A protein surface that mixes acidic side chains with aromatic and aliphatic ones poses a problem of matching. Burying a nonpolar group is usually favorable, while burying a charge is costly unless a partner replaces the water it loses. The largely helical site considered here, on a TetR family transcriptional regulator from Streptococcus, offers such a mixture to a nanobody. All structures and outcomes below come from computational predictions of the interface, not from measurement.

Target sequence: MNVRSHILDSAQELIYQNGFEATSISDITAAAKVGKGQLYHYFSSKKQIGLEVTDQLLADWQKELLENILKDSSQPQRNIGKMLDWICHAHEDQSIYYGCPVGNLIVELSTKDKDFQERLKSFIQDWQMALAANLSQLHPDWTKTKAQTEAKALIAQIQGALVLLKLSQNFNTLTELMDNLRQKCLNS

Starting nanobody: QVQLVESGGGLVQPGGSLRLSCAASGFTLGIRPLAWFRQAPGKEREGVSWLTGVFGTTTYVDSVKDRFTISRHNANNTVYLQMNMLKPEDTAIYYCAAGRWYRSSTPEEDYSYWGQGTQVTVSS

A model of the two together, with the target as the first chain:
């Protein structure tokens, strides 16, 4: 087992459930079953850990959502449908709905730390671009600007749905809102 | 406490079946990549079966394809490996493993949660 990766995975779980600022070094060492000296052998600070957790999360989303689902915009109806399904499946069967791991970091850290904000902003821009390419294929009469604006609006609606899932603690909140978005994007 | 605990191993005759279970406690399996690895005597540990990605894509090494089935039952926080048509070469210690969510990964180093293993012996 890779100790460094285990520390990061433990930190990711805690940050997702409790937030970055509320997660202490002691929380991470307890969860990972390591000492503070062992943790500081690999990491210089809680911020370094938080940034690496963010980078790994965003890299995983880049691959799973952007590259594997959205990048080839030649089948835009299929791609948008798969994206919405991916979002639903990522959250189903949880005992507590903690929301979007990316969205949670955006809300907590965007006004507090430029290093986190820049990473999260860059990812959202990439998501908007991939989605706009798909929307342009669905709507050949849209300008590039219209497709980009609609892509941003769709991302905002997805994030809003995940916020409302946290509030309701009822999975049907998410599925109903994703079904609504599917109908508006694909059947209009 | 975070742990994975395997069960269901044992001695079985060639052609028989076993179902391995791996129960998670202290964390939710959810959409995490899940895998079974095995280590035969004198050999390196190898991946056997993976359940990865948000959609739960299953993959298998060729030697167990169509004989083994990985599955996840989130209500019980448990992953299973159904092993049918067992052969003497399937004799090994079987390990359950889990990684970070959102990963589609097969290499052993991408899995940070491991069980202690359960022995499967297929005796000719």
């Amino acid at each position: 087992m890779n100790v460094r990766s285990h520390i990061l995975d433990s930190a990711q779980e805690l940050i997702y459930q409790n937030g970055f600022e509320a997660t202490s070094i002691s929380d991470i060492t307890a969860a990972a079953k390591v000492g503070k000296g062992q943790l500081y052998h690999y990491f210089s600070s809680k911020k370094q850990i938080g940034l690496e957790v963010t980078d790994q999360l965003l890299a995983d989303w880049q691959k799973e959502l952007l590259e594997n689902i959205l990048k080839d915009s030649s089948q835009p109806q299929r791609n948008i449908g798969k994206m919405l399904d991916w979002i639903c499946h990522a959250h189903e069967d949880q005992s507590i709905y903690y929301g979007c791991p990316v969205g949670n970091l955006i809300v907590e850290l965007s006004t507090k730390d430029k290093d986190f904000q820049e990473r999260l902003k860059s990812f959202i821009q990439d998501w908007q671009m991939a989605l706009a390419a798909n929307l342009s294929q669905l709507h050949p009469d849209w300008t590039k600007t219209k497709a980009q604006t609609e892509a941003k609006a769709l991302i905002a609606q997805i994030q809003g749905a995940l916020v409302l899932l946290k509030l309701s603690q009822n999975f049907n909140t998410l599925t109903e809102l994703m079904d609504n978005l599917r109908q508006k994007c694909l059947n209009s | 406490q975070v742990q994975l605990v395997e069960s269901g191993g044992g001695l079985v005759q060639p052609g028989g079946s076993l179902r391995l279970s791996c129960a998670a406690s202290g964390f939710t399996l959810g959409i995490r990549p899940l895998a079974w690895f095995r280590q035969a005597p004198g050999k390196e540990r190898e991946g056997v079966s993976w359940l990865t990605g948000v959609f739960g894509t299953t993959t298998y090494v060729d030697s167990v394809k169509d004989r083994f089935t990985i599955s996840r039952h989130n209500a019980n926080n448990t992953v299973y490996l159904q092993m049918n048509m067992l052969k003497p070469e399937d004799t090994a210690i079987y390990y359950c493993a889990a990684g970070r969510w959102y990963r589609s990964s097969t290499p052993e180093e991408d899995y940070s949660y491991w069980g202690q293993g359960t022995q499967v012996t297929v005796s000719s």

Numbering runs sequentially along each chain and follows no antibody scheme. Every edit is in the nanobody, whose binding loops are CDR1, CDR2 and CDR3. Each trial is compared with the best design so far, initially the starting sequence.

## Trial 1: Two arginines in CDR3

What happens with R to K at position 100 and R to I at position 103?

The edits are predicted to impair binding severely. R100 starts with salt bridges to target D9 and D60 and a hydrogen bond to target Q56, while R103 also pairs with D60. The variant has no reliable pose, so the responsibility cannot be divided, and both arginines stay.

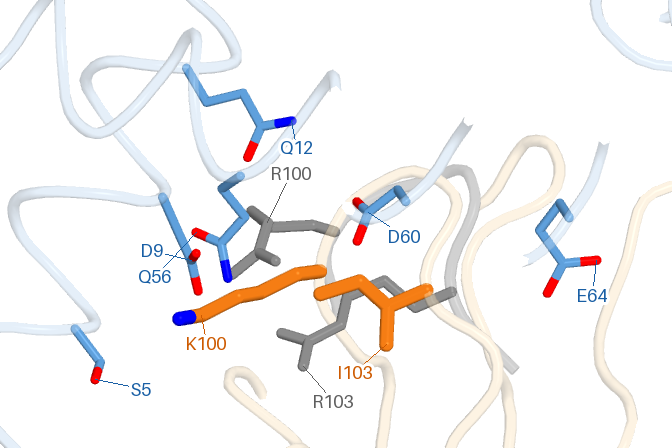
R to K at position 100 and R to I at position 103 near target D9, Q56 and D60, with old side chains gray, new ones orange and target residues blue. Only one of the repeated predictions is pictured each time, with dashes for its possible hydrogen bonds; the text counts only contacts that most of the models share.

## Trial 2: Lysine at 100

What does R to K at position 100 do alone?

The predicted effect is strongly negative, with no dependable placement of the nanobody. Lysine keeps the charge but lacks arginine's broad guanidinium group, which can donate hydrogen bonds in several directions. Charge alone therefore seems insufficient among target D9, Q56 and D60. The edit is dropped.

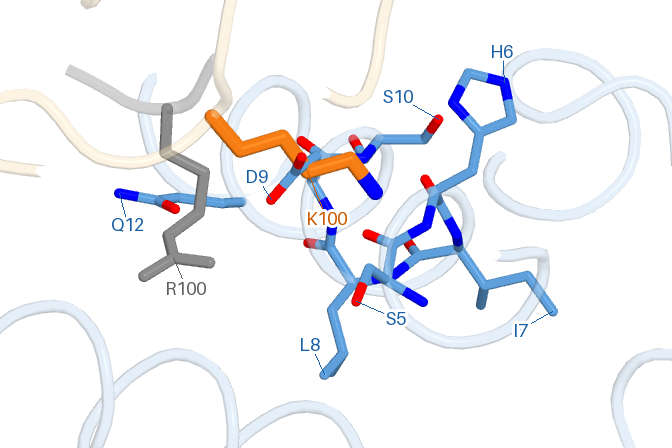
R to K at position 100, overlaid on the earlier pose near target S5, D9 and Q12.

## Trial 3: Arginine at 104

How does S to R at position 104, in CDR3, fare?

It is predicted to impair binding greatly. The serine makes a hydrogen bond to target E64, an acid that arginine could in principle pair with, yet no credible complex emerges. The longer side chain may not fit, and S104 remains.

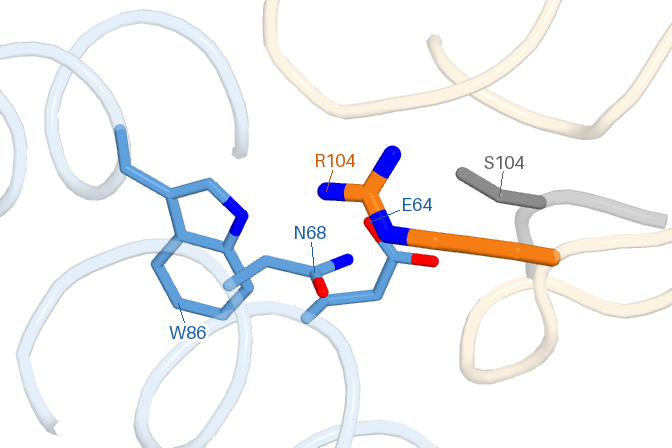
S to R at position 104, overlaid on the earlier pose near target E64, N68 and W86.

## Trial 4: Asparagine at 30

What follows from G to N at position 30, in CDR1?

This edit is predicted to improve binding. Glycine has no lasting contact with the target, whereas asparagine forms hydrogen bonds to the backbone of target A90 and E92, where a helix gives way to a loop. Exposed backbone groups suit an amide, which probably outweighs the loss of the nanobody's hydrogen bond from R100 to target Q56. N30 is carried forward.

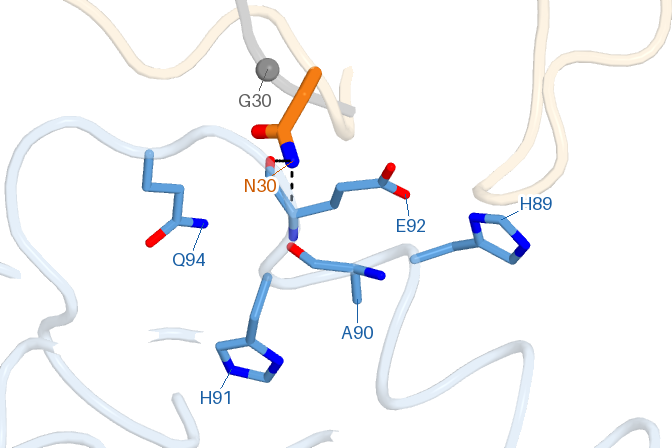
G to N at position 30, beside target H89, A90 and E92.

## Trial 5: Asparagine at 100

And what of R to N at position 100?

The predicted effect is sharply negative. In the best design so far, R100 lies against target Q56; with asparagine, the pose becomes uncertain. A short, neutral amide presumably cannot match arginine's reach, so the edit is discarded.

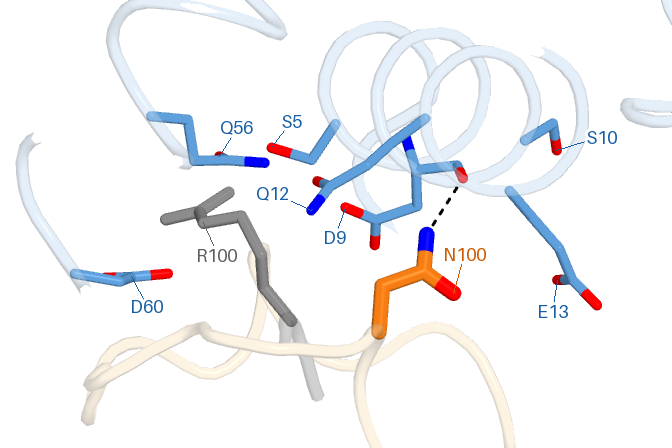
R to N at position 100, near target D9, Q56 and D60.

## Trial 6: Tyrosine at 55

What is the effect of F to Y at position 55, in CDR2?

The change is predicted to impair binding badly. F55 rests against target K82, D85, W86 and H89, but the tyrosine variant yields no trustworthy pose. Its added hydroxyl may crowd this patch or be buried without a partner. It is not kept.

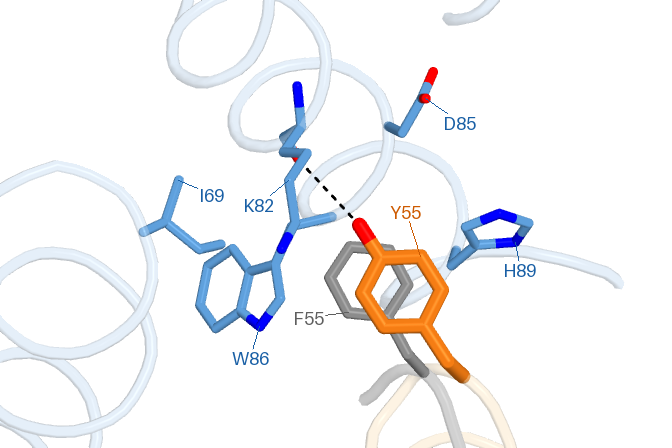
F to Y at position 55, near target K82, D85, W86 and H89.

## Trial 7: Along CDR3

What comes of combining G to S at position 99, Y to F at position 102, Y to H at position 111 and S to G at position 112?

The predicted effect is large and negative. Beforehand, nanobody Y102 nestles against target L57, D60, W61 and W86, and S112 hydrogen-bonds to target D9, while G99 and Y111 only graze the surface. No convincing pose remains to show which edit matters, and all are dropped.

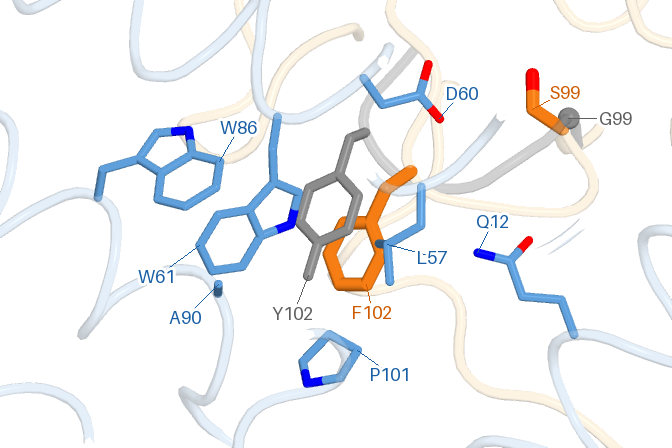
Y to F at position 102 and G to S at position 99, overlaid on the earlier pose near target Q12, L57, W61 and W86.

## Trial 8: Aliphatic side chains at 54 and 100

How do V to L at position 54, in CDR2, and R to V at position 100 work together?

They are predicted to impair binding, and the nanobody shifts. V54 touches target W86, H89 and A90; leucine keeps only W86 of these and adds a backbone hydrogen bond to target E64. V100 lies against target D9, Q12 and E13 instead of Q56, and nanobody N30 loses its bond to target A90. Valine at 100 thus permits a pose in this pairing, but neither edit can be judged alone or is kept.

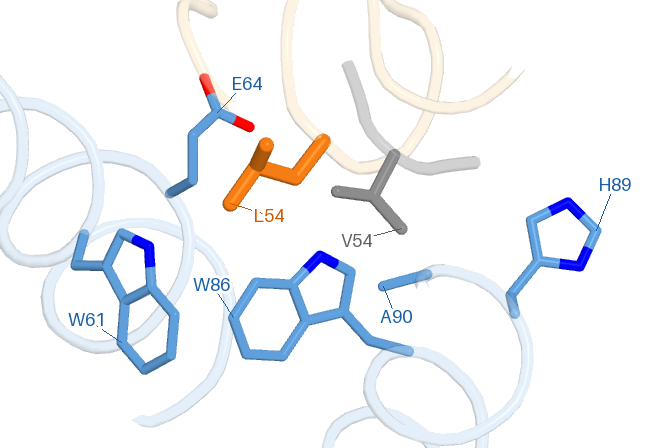
V to L at position 54, near target E64, W86, H89 and A90.

## Trial 9: Histidine at 100

What about R to H at position 100?

Histidine is predicted to impair binding heavily. Arginine's contact with target Q56 gives way to an unresolved pose. Histidine is shorter and mostly uncharged at neutral pH, and the substitutions so far suggest that arginine's length and shape both matter. R100 stays.

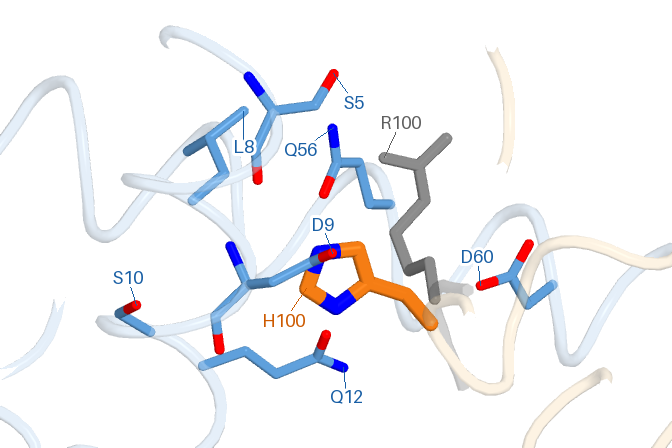
R to H at position 100, overlaid on the earlier pose near target D9, Q56 and D60.

## Trial 10: Leucine at 55

What does F to L at position 55 bring?

The predicted effect is positive. Leucine keeps phenylalanine's contacts with target D85, W86 and H89 but gives up K82. Elsewhere, nanobody R32 gains a salt bridge to target D9, S112 loses its hydrogen bond to that acid, and S112 and Y113 meet target M1. Set beside the tyrosine result, this suggests that the patch prefers a compact nonpolar group. L55 joins the best design so far.

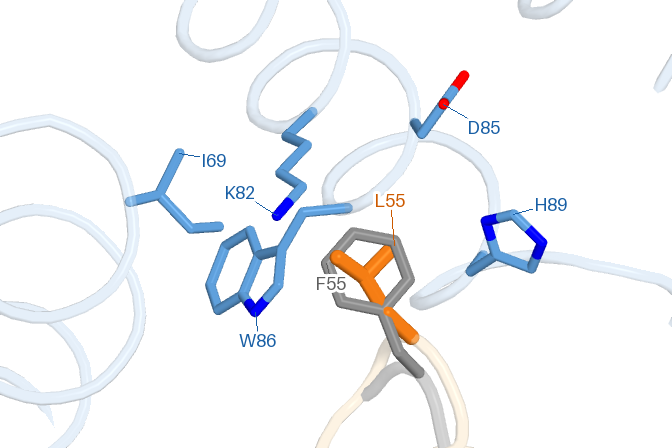
F to L at position 55, beside target D85, W86 and H89.

## Trial 11: Edits in CDR2 and CDR3

What results from G to V at position 53, Y to R at positions 102 and 111, and Y to E at position 113?

The set is predicted to impair binding drastically, leaving no reliable pose. Nanobody G53 and Y111 have no stable target contacts to lose, but Y102 packs against and hydrogen-bonds to target W61, and Y113 hydrogen-bonds to target H6 and D9. A charge among nonpolar groups at 102, or an acid facing D9 at 113, could each be costly, though neither is isolated. None is retained.

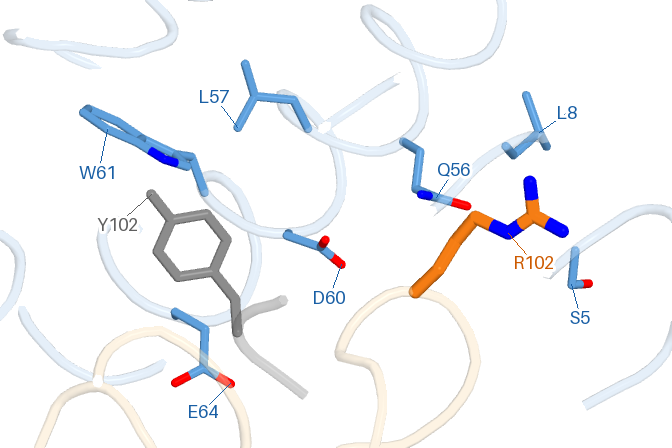
Y to R at position 102, overlaid on the earlier pose near target L57, D60 and W61.

## Trial 12: Tyrosine at 104

How does the design respond to S to Y at position 104?

The predicted effect is strongly negative. Tyrosine has a hydroxyl like the one serine offers target E64, but carries it on a bulky ring, and the complex cannot be placed with confidence. Since arginine fares similarly, limited room is a plausible explanation. Serine is retained.

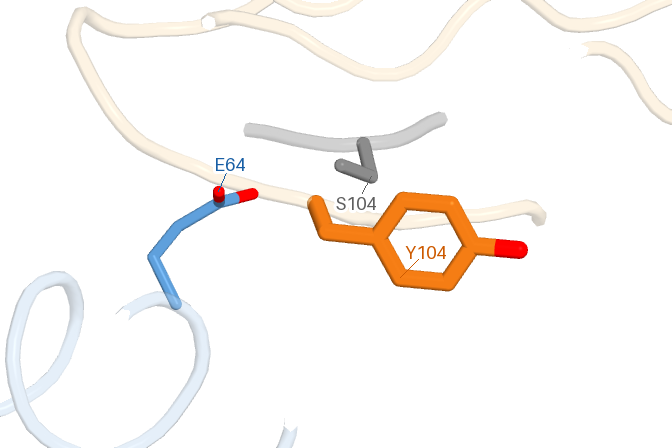
S to Y at position 104, with target E64.

## Trial 13: Positions 103 and 112

What happens with R to G at position 103 and S to I at position 112?

Together they are predicted to improve binding. By now R103 only brushes target D60 and E64, as does the glycine that replaces it. S112 touches target M1, whereas isoleucine lies along the helix at target S5 and D9. Nanobody Y102 gains target A90 and P101, although N30 loses hydrogen bonds and R32 its salt bridge to target E13. Better packing may explain the gain, but the credit is shared and both edits go forward.

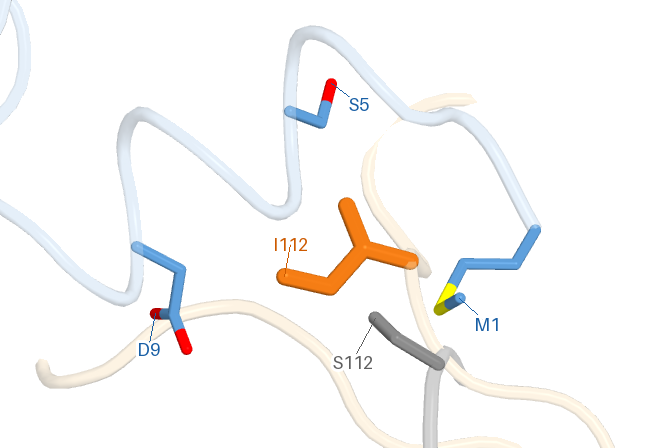
S to I at position 112, near target M1, S5 and D9.

## Trial 14: Edits in all three loops

What is the outcome of I to V at position 31, T to I at position 52, W to R at position 101 and P to A at position 107?

The predicted effect is positive. Arginine at 101 keeps tryptophan's packing against target Q12 and Y16, loses target P101 and adds a salt bridge to target E13, a natural match for this acidic face. Valine at 31 touches target A90 as isoleucine does, and neither I52 nor A107 makes a lasting contact. Nanobody N30 and R32 regain their bonds to target A90 and E13, respectively. No edit is isolated, and all four are carried forward.

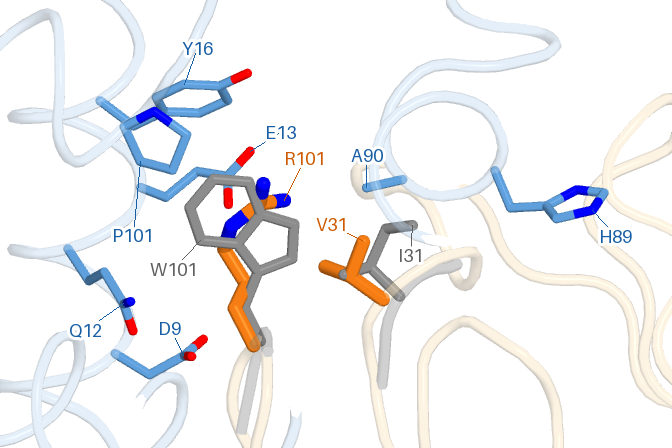
W to R at position 101 and I to V at position 31, near target Q12, E13, Y16 and A90.

## Trial 15: Serine at 112

What does reversing an earlier edit, with I to S at position 112, do?

The reversal is predicted to impair binding. Serine restores a hydrogen bond to target D9 but gives up isoleucine's packing against target S5, H6 and D9, and neighboring Y113 loses contact with target H6. Covering this stretch of helix appears to be worth more than the polar bond, so I112 stays.

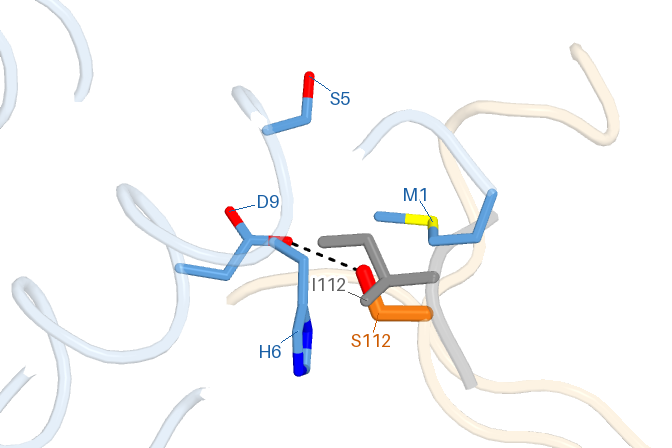
I to S at position 112, beside target S5, H6 and D9.

## Trial 16: Leucines at 31 and 102

How do V to L at position 31 and Y to L at position 102 fare?

Their predicted effect is large and negative. Position 31 still meets target A90, but leucine at 102 barely reaches target L57, D60 and W61 and loses W86, all of which tyrosine packs against. Nanobody N30 also loses its bond to target A90. The missing ring is the likelier cause, though the pairing leaves that unproven. Both edits are dropped.

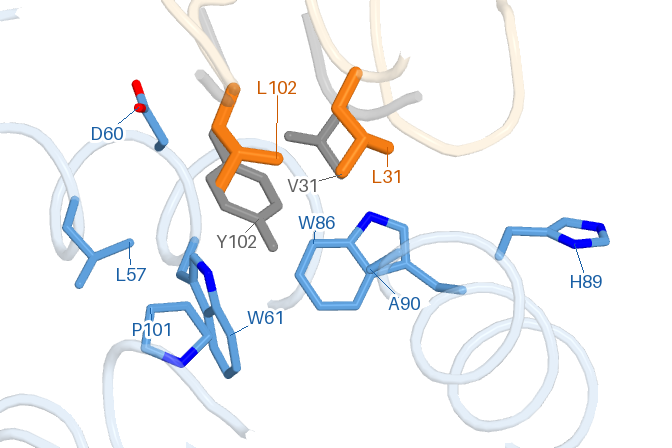
Y to L at position 102 and V to L at position 31, near target L57, W61, W86 and A90.

## Trial 17: Alanine at 31

What difference does V to A at position 31 make?

The predicted effect is essentially neutral. Alanine loses valine's contact with target A90, while nanobody N30 moves its hydrogen bond from the backbone of target A90 to that of E92. The valine contact seems dispensable, but with no gain, V31 remains.

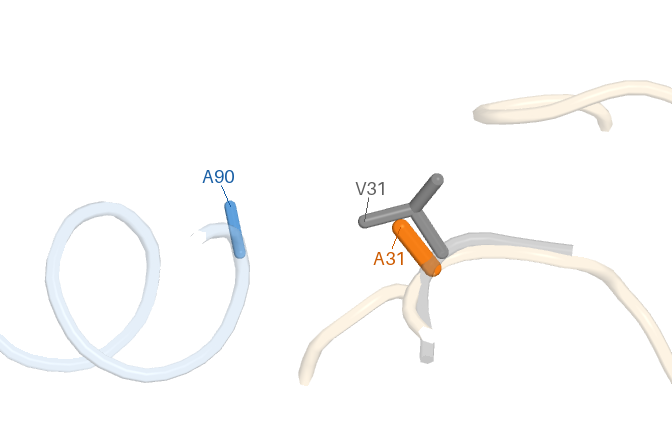
V to A at position 31, with target A90.

## The resulting design

The best design overall comes from trial 14. It carries N30, V31, I52, L55, R101, G103, A107 and I112, has a confidently modelled interface, and is predicted to bind far better than the starting nanobody.

Final sequence: QVQLVESGGGLVQPGGSLRLSCAASGFTLNVRPLAWFRQAPGKEREGVSWLIGVLGTTTYVDSVKDRFTISRHNANNTVYLQMNMLKPEDTAIYYCAAGRRYGSSTAEEDYIYWGQGTQVTVSS

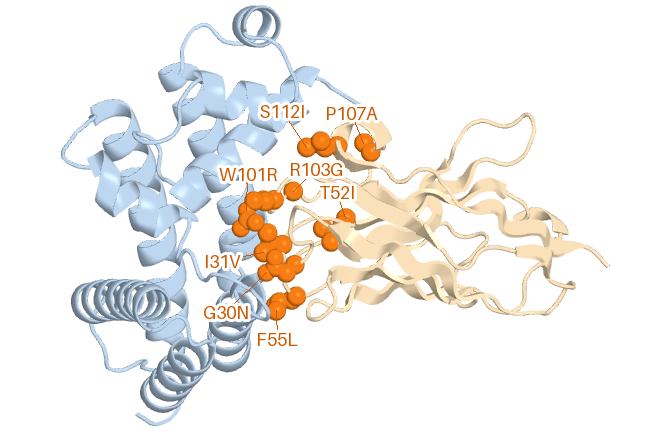
The final complex, with the target pale blue, the nanobody pale orange and side chains that differ from the start as orange spheres.

## What this target wants

On the acidic face, the predictions favor arginines: nanobody R100 against target Q56 and D60, R32 pairing with target D9 and E13, and R101 with target E13. The case is strongest at 100, where even lysine fares far worse. R32 is never varied, and R101 arrives with other edits.

Around target W86, they favor nonpolar side chains of fitting size: leucine at 55, valine at 54 and tyrosine at 102, which also reaches target L57 and W61. The last two are only tested alongside other edits. At the edges, they favor asparagine at 30 for the target backbone near A90, isoleucine at 112 and its neighbor Y113 along the first target helix, and a small polar serine at 104. Position 31 accepts alanine about as well as valine.

The predictions argue against replacing R100, putting bulky side chains at 104, using tyrosine at 55, or exchanging the packing at 112 for serine's hydrogen bond.